User: The target is cytokinin riboside 5'-monophosphate phosphoribohydrolase from Bacteroidales: MIKNIGVFCASGNQINHQYFDEAAVLGDWIGKTGRTLVYGGANIGLMEETAQHVKKHEGKIIGIITYKICTLGKKSSLPDQQIVVNDLNERKQKMIDLADIFIALPGGFGTLDEIFTVIASAQLEYHQKHVIFCNTNGFYNNLLNQIEIFYKQRFASEKYLNNYTVAKNISECITIIENIESKQ

The starting binder is a nanobody, numbered sequentially along its chain: QVQLQESGGGLVQAGGSLRLSCAASGGNLNIRVMAWFRQAPGKAREFAAGIQWQHALTDYEDSVKGRFTISRDNAKNTMYLQMNSLKPEDTAVYYCAAMRGIPYIGYGPEERYIYWGKGTQVTVSS

A model of the two together, with the target as the first chain:
């Protein structure tokens, strides 16, 4: 069973409610199925929405949060364990160490930083963790088109395609994970 | 160079079944998606069913949902289309197609598919 679900996502509250609805579905699934949420530990945006729905089902939550974010008063109280790290590089590495797979909900620059760190380090074989893009409403289409250009123009090996998958919504993210498990 | 070869087409009575196969051969295994497109007489070619190779995710055109099942055999690099409850409207040339990318804008855009078979005729008589 893929137990530790890493989640990368937006930290803002003023995005369309549909993205919060999908974070809720994800949190419910993690909690109901006895899995663990591994996430950034902040009390805002999609991070808090996901964590609320995991906790609603008494699910396990591990937050990895920087000291800087804690001093800004943004530390979530929902995790069973909060791991405080010194900077964003330590945060990403700790998430990679703990998560079995990553789901990237829509998000901004921090989310992209996290996505590309996992994809690039997997290509160099520092780990074998996988990223699923949750491409709700085609949110990542322009990014994915740019990535396709990397392959067409030979700036990146097509072997990178082994390190991520694209789902059209959160239900498909869940299906991908369950399909991987059925082959274990 | 990837080559796609369809088989299993033919003539069948309405309500009947056929199973199409598409074998992929030659070169590297970077194919991520395979799909069936179909072209009825006098009409544009359209998407019927597709499958992502890595995770066995599937998608279907609405008119074939519940009647057609796409599947794969990784060991043989072969995709199948099980067609049940066939209707005269299913009469078409069926083409196997493959893309190396992920179908982030869906399975239907033909321009994403870089390898195509020659097609196999399916005729459903009333």
């Amino acid at each position: 069973m893929i137990k530790n679900i890493g989640v990368f996502c937006a930290s803002g509250n003023q995005i369309n409610h549909q993205y919060f609805d999908e974070a809720a579905v994800l949190g419910d699934w993690i909690g109901k199925t006895g899995r663990t949420l591994v996430y950034g530990g902040a009390n805002i945006g999609l991070m808090e929405e996901t964590a609320q729905h995991v906790k609603k089902h008494e699910g396990k939550i591990i937050g990895i949060i920087t000291y800087k974010i804690c001093t800004l008063g943004k530390k979530s109280s929902l995790p069973d364990q909060q791991i405080v790290v010194n900077d964003l590089n330590e945060r990403k590495q700790k998430m990679i160490d703990l998560a079995d797979i990553f789901i990237a909900l829509p998000g901004g620059f921090g989310t992209l930083d996290e996505i590309f760190t996992v994809i690039a380090s997997a290509q160099l074989e520092y780990h074998q963790k996988h990223v699923i893009f949750c491409n709700t409403n085609g949110f990542y289409n322009n990014l994915l088109n740019q990535i396709e250009i990397f392959y067409k123009q030979r700036f990146a090996s097509e072997k990178y395609l082994n390190n991520y998958t694209v789902a059209k919504n959160i239900s498909e993210c869940i299906t991908i994970i369950e399909n991987i498990e059925s082959k274990q | 160079q990837v080559q796609l070869q369809e088989s299993g087409g033919g003539l069948v009575q309405a309500g009947g079944s056929l199973r199409l196969s598409c074998a992929a051969s030659g070169g590297n295994l970077n194919i991520r998606v395979m799909a069936w497109f179909r072209q009825a007489p006098g009409k544009a070619r359209e998407f019927a069913a597709g499958i992502q190779w890595q995770h066995a995710l599937t998608d279907y055109e609405d008119s074939v949902k519940g009647r057609f099942t796409i599947s794969r055999d990784n060991a043989k690099n072969t995709m199948y289309l099980q067609m049940n409850s066939l209707k005269p409207e299913d009469t078409a040339v069926y083409y196997c197609a493959a893309m190396r990318g992920i179908p982030y804008i869906g399975y239907g855009p033909e321009e994403r598919y870089i390898y195509w078979g020659k097609g196999t005729q399916v005729t459903v008589s009333s």

Where do they meet?

Advisor: The binder's CDR2 lies against target Thr165 and the helix bearing Glu172, Thr175 and Ile176. CDR3 reaches from Leu144 and Glu148 to the Tyr164–Val166 strand, while CDR1 meets Glu158, Leu161 and Asn162. All structures and outcomes here are computed, with no experimental check. Each step alters the template, meaning the best design so far.

User: What does Arg32→Tyr/Tyr104→Asp do to the binder's affinity?

Advisor: It is predicted to lower it. In CDR1, Arg32 touches target Leu161 and hydrogen-bonds to Asn162. In CDR3, Tyr104 rests against Asn141, Leu144 and Asn145. The variant cannot be placed reliably, and either substitution could be responsible.

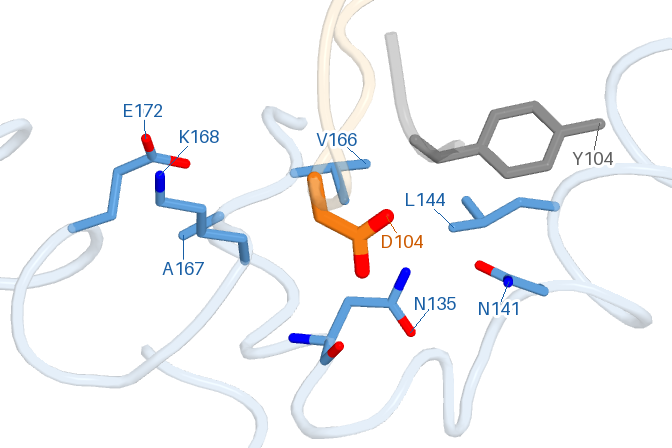
Tyr104→Asp laid onto the template's pose near Asn141 and Leu144, with the old side chain gray, the new orange and target residues blue. The close-ups each come from a single predicted structure, whose polar contacts are dashed; only those that persist from model to model count as bonds in the text.

User: Does the Leu57→Ala variant gain or lose affinity?

Advisor: It loses predicted affinity. Leu57 in CDR2 covers target Glu172, Thr175 and Ile176. Alanine is probably too short to reach them, and the docking becomes uncertain.

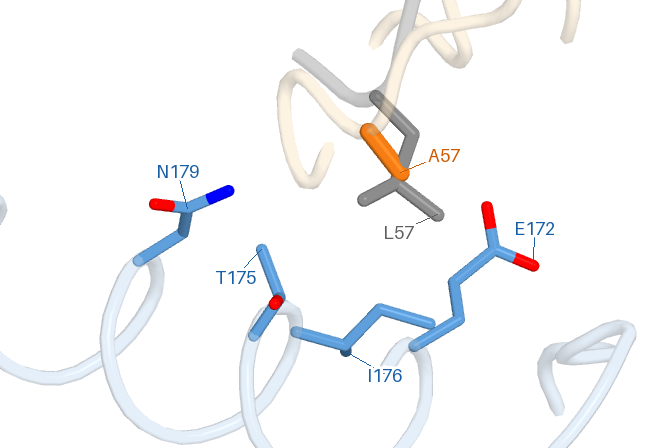
Leu57→Ala beside Glu172, Thr175 and Ile176.

User: How would binding shift with Arg32→Lys?

Advisor: It is expected to weaken, and no dependable pose emerges. Lysine keeps the charge, so arginine's reach and flat guanidinium group may be what suits target Leu161 and Asn162.

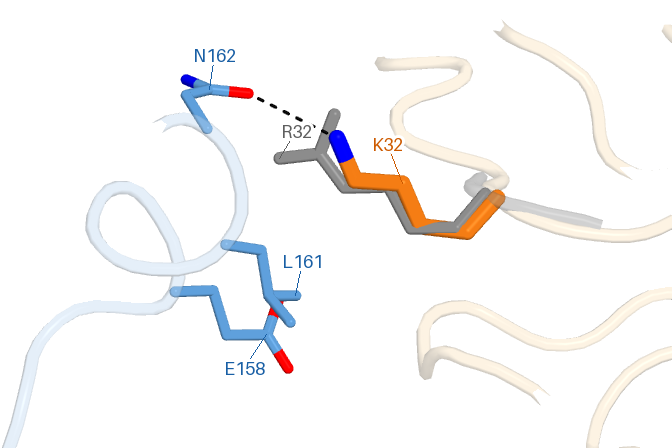
Arg32→Lys near Glu158, Leu161 and Asn162.

User: Would His55→Val, in CDR2, tighten or loosen the grip?

Advisor: Tighten it, by prediction. Histidine hydrogen-bonds to target Thr165 and touches Ile176 and Ile180. Valine gives up that bond but keeps Ile176 and a backbone bond to Asn179. Binder Gln52 now bonds to the target's Val166 backbone, and Ala56's backbone to Asn179, suggesting that a smaller residue lets the loop settle. Val55 joins the template.

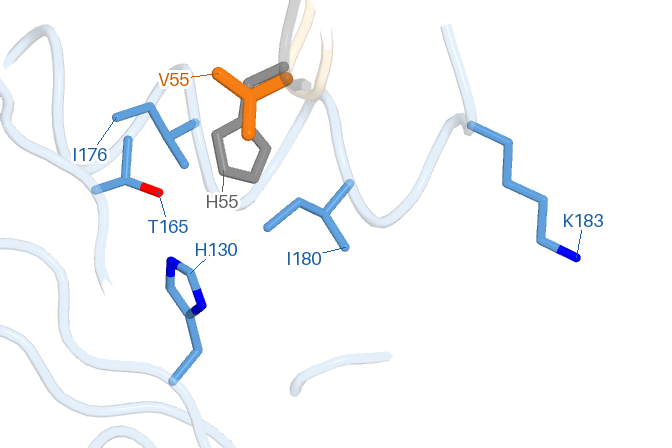
His55→Val among Thr165, Ile176 and Ile180.

User: If the template acquires Arg32→Ser, which way does binding move?

Advisor: Sharply downward in the predictions, with no clear docking. Serine is likely too short to cover target Leu161 or reach Asn162.

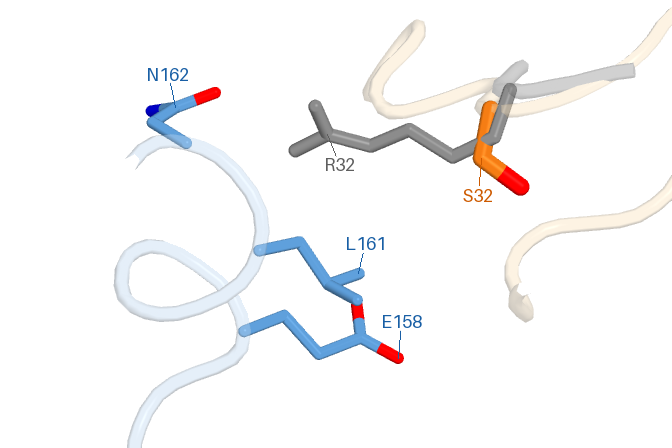
Arg32→Ser near Leu161 and Asn162.

User: What does Leu57→Phe do to affinity?

Advisor: It lowers computed affinity greatly and leaves the pose unresolved. Since alanine also falls short, the target surface at Glu172, Thr175 and Ile176 seems to call for leucine's size and shape.

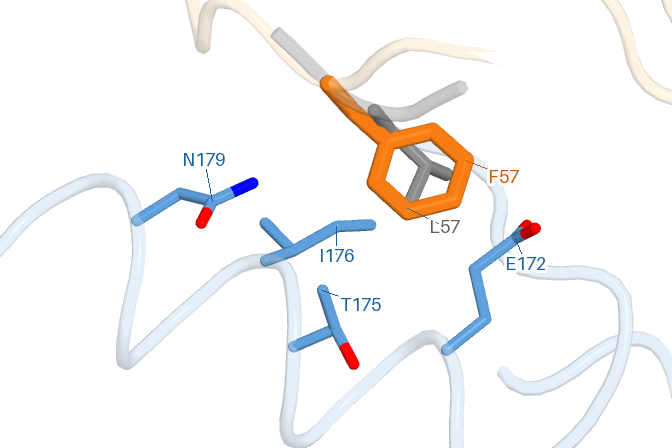
Leu57→Phe beside Glu172, Thr175 and Ile176.

User: Does Arg112→Tyr gain or lose affinity?

Advisor: It loses a great deal, as modelled. Arg112 in CDR3 forms a salt bridge with target Glu148. Neutral tyrosine cannot, which may be why the binder finds no settled position.

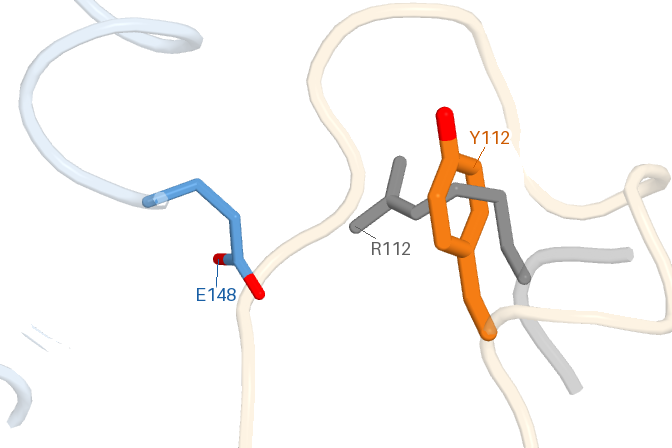
Arg112→Tyr opposite Glu148.

User: How would binding shift with Asp59→Tyr/Arg100→Tyr?

Advisor: It is predicted to weaken severely. Asp59 in CDR2 pairs with target Lys168, despite sitting near the like-charged Glu172, and Arg100 in CDR3 pairs with Glu158. Tyrosines can form neither salt bridge and the pose becomes unreliable, but the two effects cannot be separated.

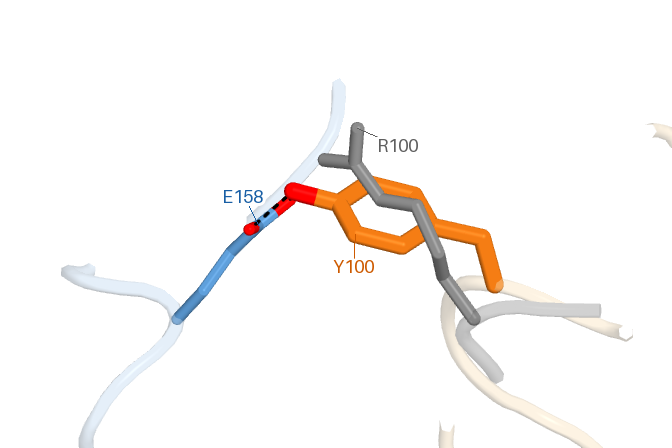
Arg100→Tyr opposite Glu158.

User: Would Tyr104→His tighten or loosen the grip?

Advisor: The predicted grip tightens. Histidine keeps the hydrogen bond to target Asn145, still touches Asn141, Leu144 and Glu148, and adds Val166. Binder Ile102 trades target Leu161 for Leu144, and Pro103 meets Val166, so the smaller ring may help CDR3 reseat. His104 is carried forward.

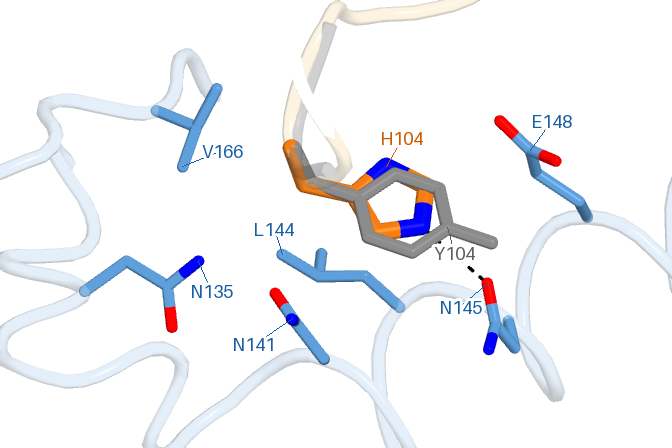
Tyr104→His among Asn141, Leu144, Asn145 and Val166.

User: If the template acquires Val55→Ile, where does binding go?

Advisor: Steeply downward, by computation. Isoleucine keeps target Ile176 and Asn179 and adds Thr165, but binder Gln52 and Pro103 both lose hold of target Val166. As with histidine, extra bulk here may push the binder off that strand.

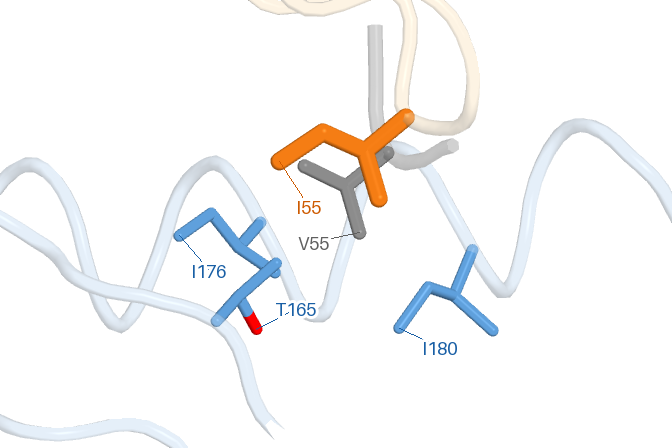
Val55→Ile among Thr165, Ile176 and Ile180.

User: What does Arg112→Gly do to affinity?

Advisor: Predicted affinity falls heavily, and the placement is uncertain. Glycine, like tyrosine, offers target Glu148 no positive charge, which points to the lost salt bridge.

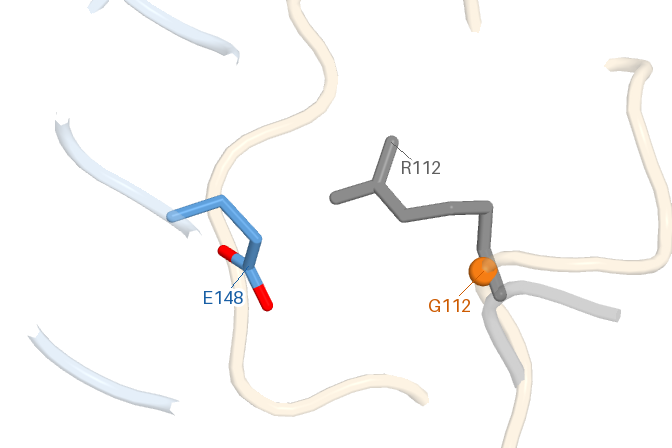
Arg112→Gly opposite Glu148.

User: Does Ile102→Val, in CDR3, gain or lose affinity?

Advisor: It gains modelled affinity. Valine keeps target Tyr164 and Val166 while releasing Leu144, and binder Asp59 is no longer close to target Glu172. That may ease repulsion, though the contacts give no clear explanation. Val102 enters the template.

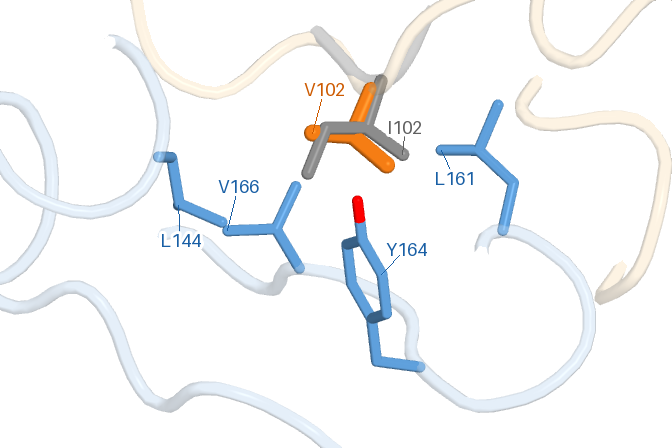
Ile102→Val near Leu144, Tyr164 and Val166.

User: How would binding shift with Gly101→Asn/His104→Thr?

Advisor: It is expected to weaken drastically, with no trustworthy pose. Gly101 in CDR3 only grazes target Glu148, whereas His104 touches Asn141 and Leu144 and hydrogen-bonds to Asn145. Threonine may be too short for that role, but asparagine could also be the cause.

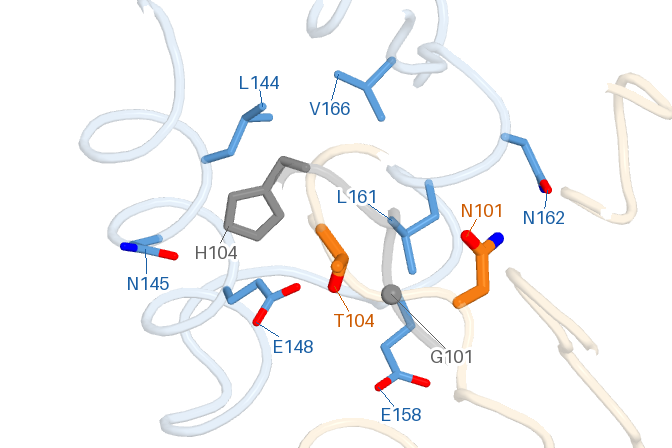
Gly101→Asn/His104→Thr laid onto the template's pose near Leu144, Asn145 and Glu148.

User: Would Pro103→Tyr tighten or loosen the grip?

Advisor: Loosen it greatly, by prediction. Pro103 leans on target Val166 and probably shapes the CDR3 turn. Tyrosine removes that constraint and adds bulk, and the docking becomes doubtful.

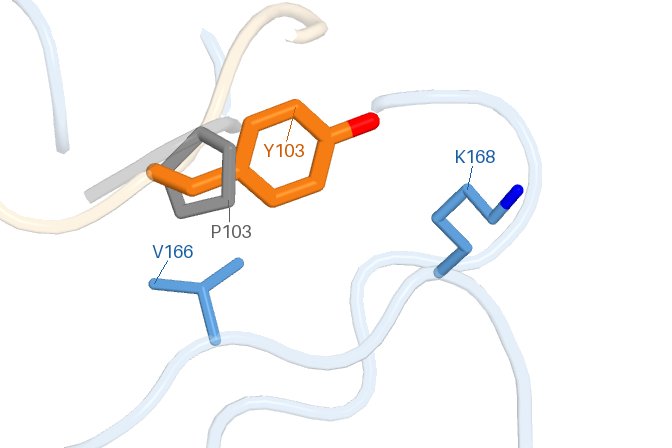
Pro103→Tyr near Val166 and Lys168.

User: If the template acquires Arg32→Lys/Arg112→Ser, which way does binding move?

Advisor: Far downward in the predictions. Lys32 still touches target Leu161 but lacks the Asn162 bond, Ser112 loses Glu148, and binder His104 drops a backbone bond to target Asn135. Replacing either arginine alone is unfavorable in earlier steps, so both probably contribute.

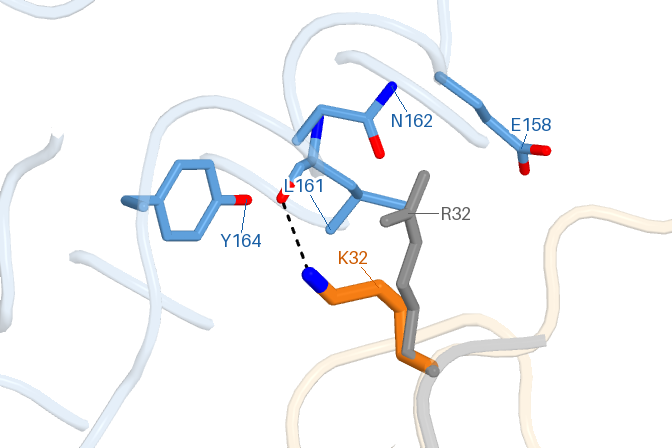
Arg32→Lys near Leu161, Asn162 and Tyr164.

User: What does Gly101→Phe/Val102→Tyr do to affinity?

Advisor: It raises predicted affinity. Where glycine only brushes target Glu148, Phe101 lies against Glu148, Tyr151, Lys152 and Leu161. Tyr102 keeps valine's contacts with Tyr164 and Val166, adds Leu161 and Thr165, and hydrogen-bonds to the Leu161 and Tyr164 backbone. The added coverage seems to outweigh small losses at binder Gln54, Val55 and Pro103. Both substitutions are kept, though neither can be credited alone.

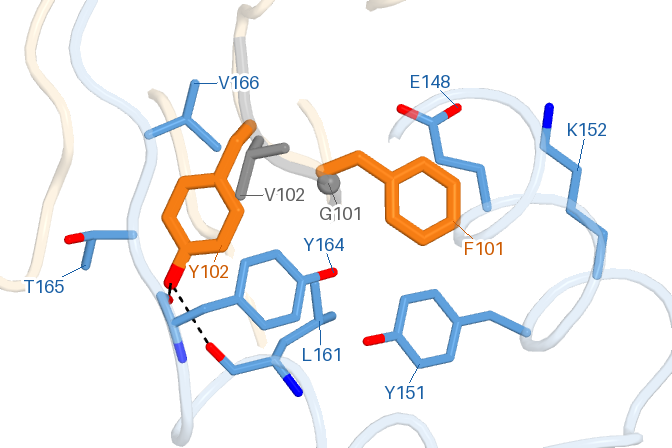
Gly101→Phe/Val102→Tyr against Tyr151, Lys152, Leu161 and Tyr164.

User: Which design is best overall?

Advisor: The one carrying His55→Val/Gly101→Phe/Ile102→Tyr/Tyr104→His, which has a confidently modelled interface and is predicted to bind far better than the start: QVQLQESGGGLVQAGGSLRLSCAASGGNLNIRVMAWFRQAPGKAREFAAGIQWQVALTDYEDSVKGRFTISRDNAKNTMYLQMNSLKPEDTAVYYCAAMRFYPHIGYGPEERYIYWGKGTQVTVSS

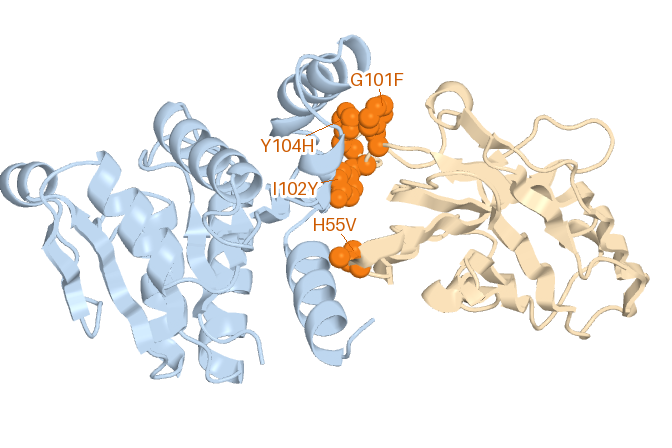
The final complex, target pale blue and binder pale orange, with side chains that differ from the start as orange spheres.

User: What does this target want from a binder?

Advisor: The predictions favor arginine at binder position 32, against target Leu161 and Asn162, and at 112, opposite Glu148. They also favor keeping Arg100 and Asp59 for Glu158 and Lys168, although those two are only changed together.

Along the target's Ile176 helix, they prefer closely fitted aliphatic side chains, valine at 55 and leucine at 57. In CDR3, they favor the aromatic pair Phe101 and Tyr102 spanning target Tyr151 to Val166, proline at 103, and histidine at 104 bonding to Asn145.

They argue against removing the salt bridges, substituting even lysine at 32, enlarging 55, shrinking or enlarging 57, and putting tyrosine at 103.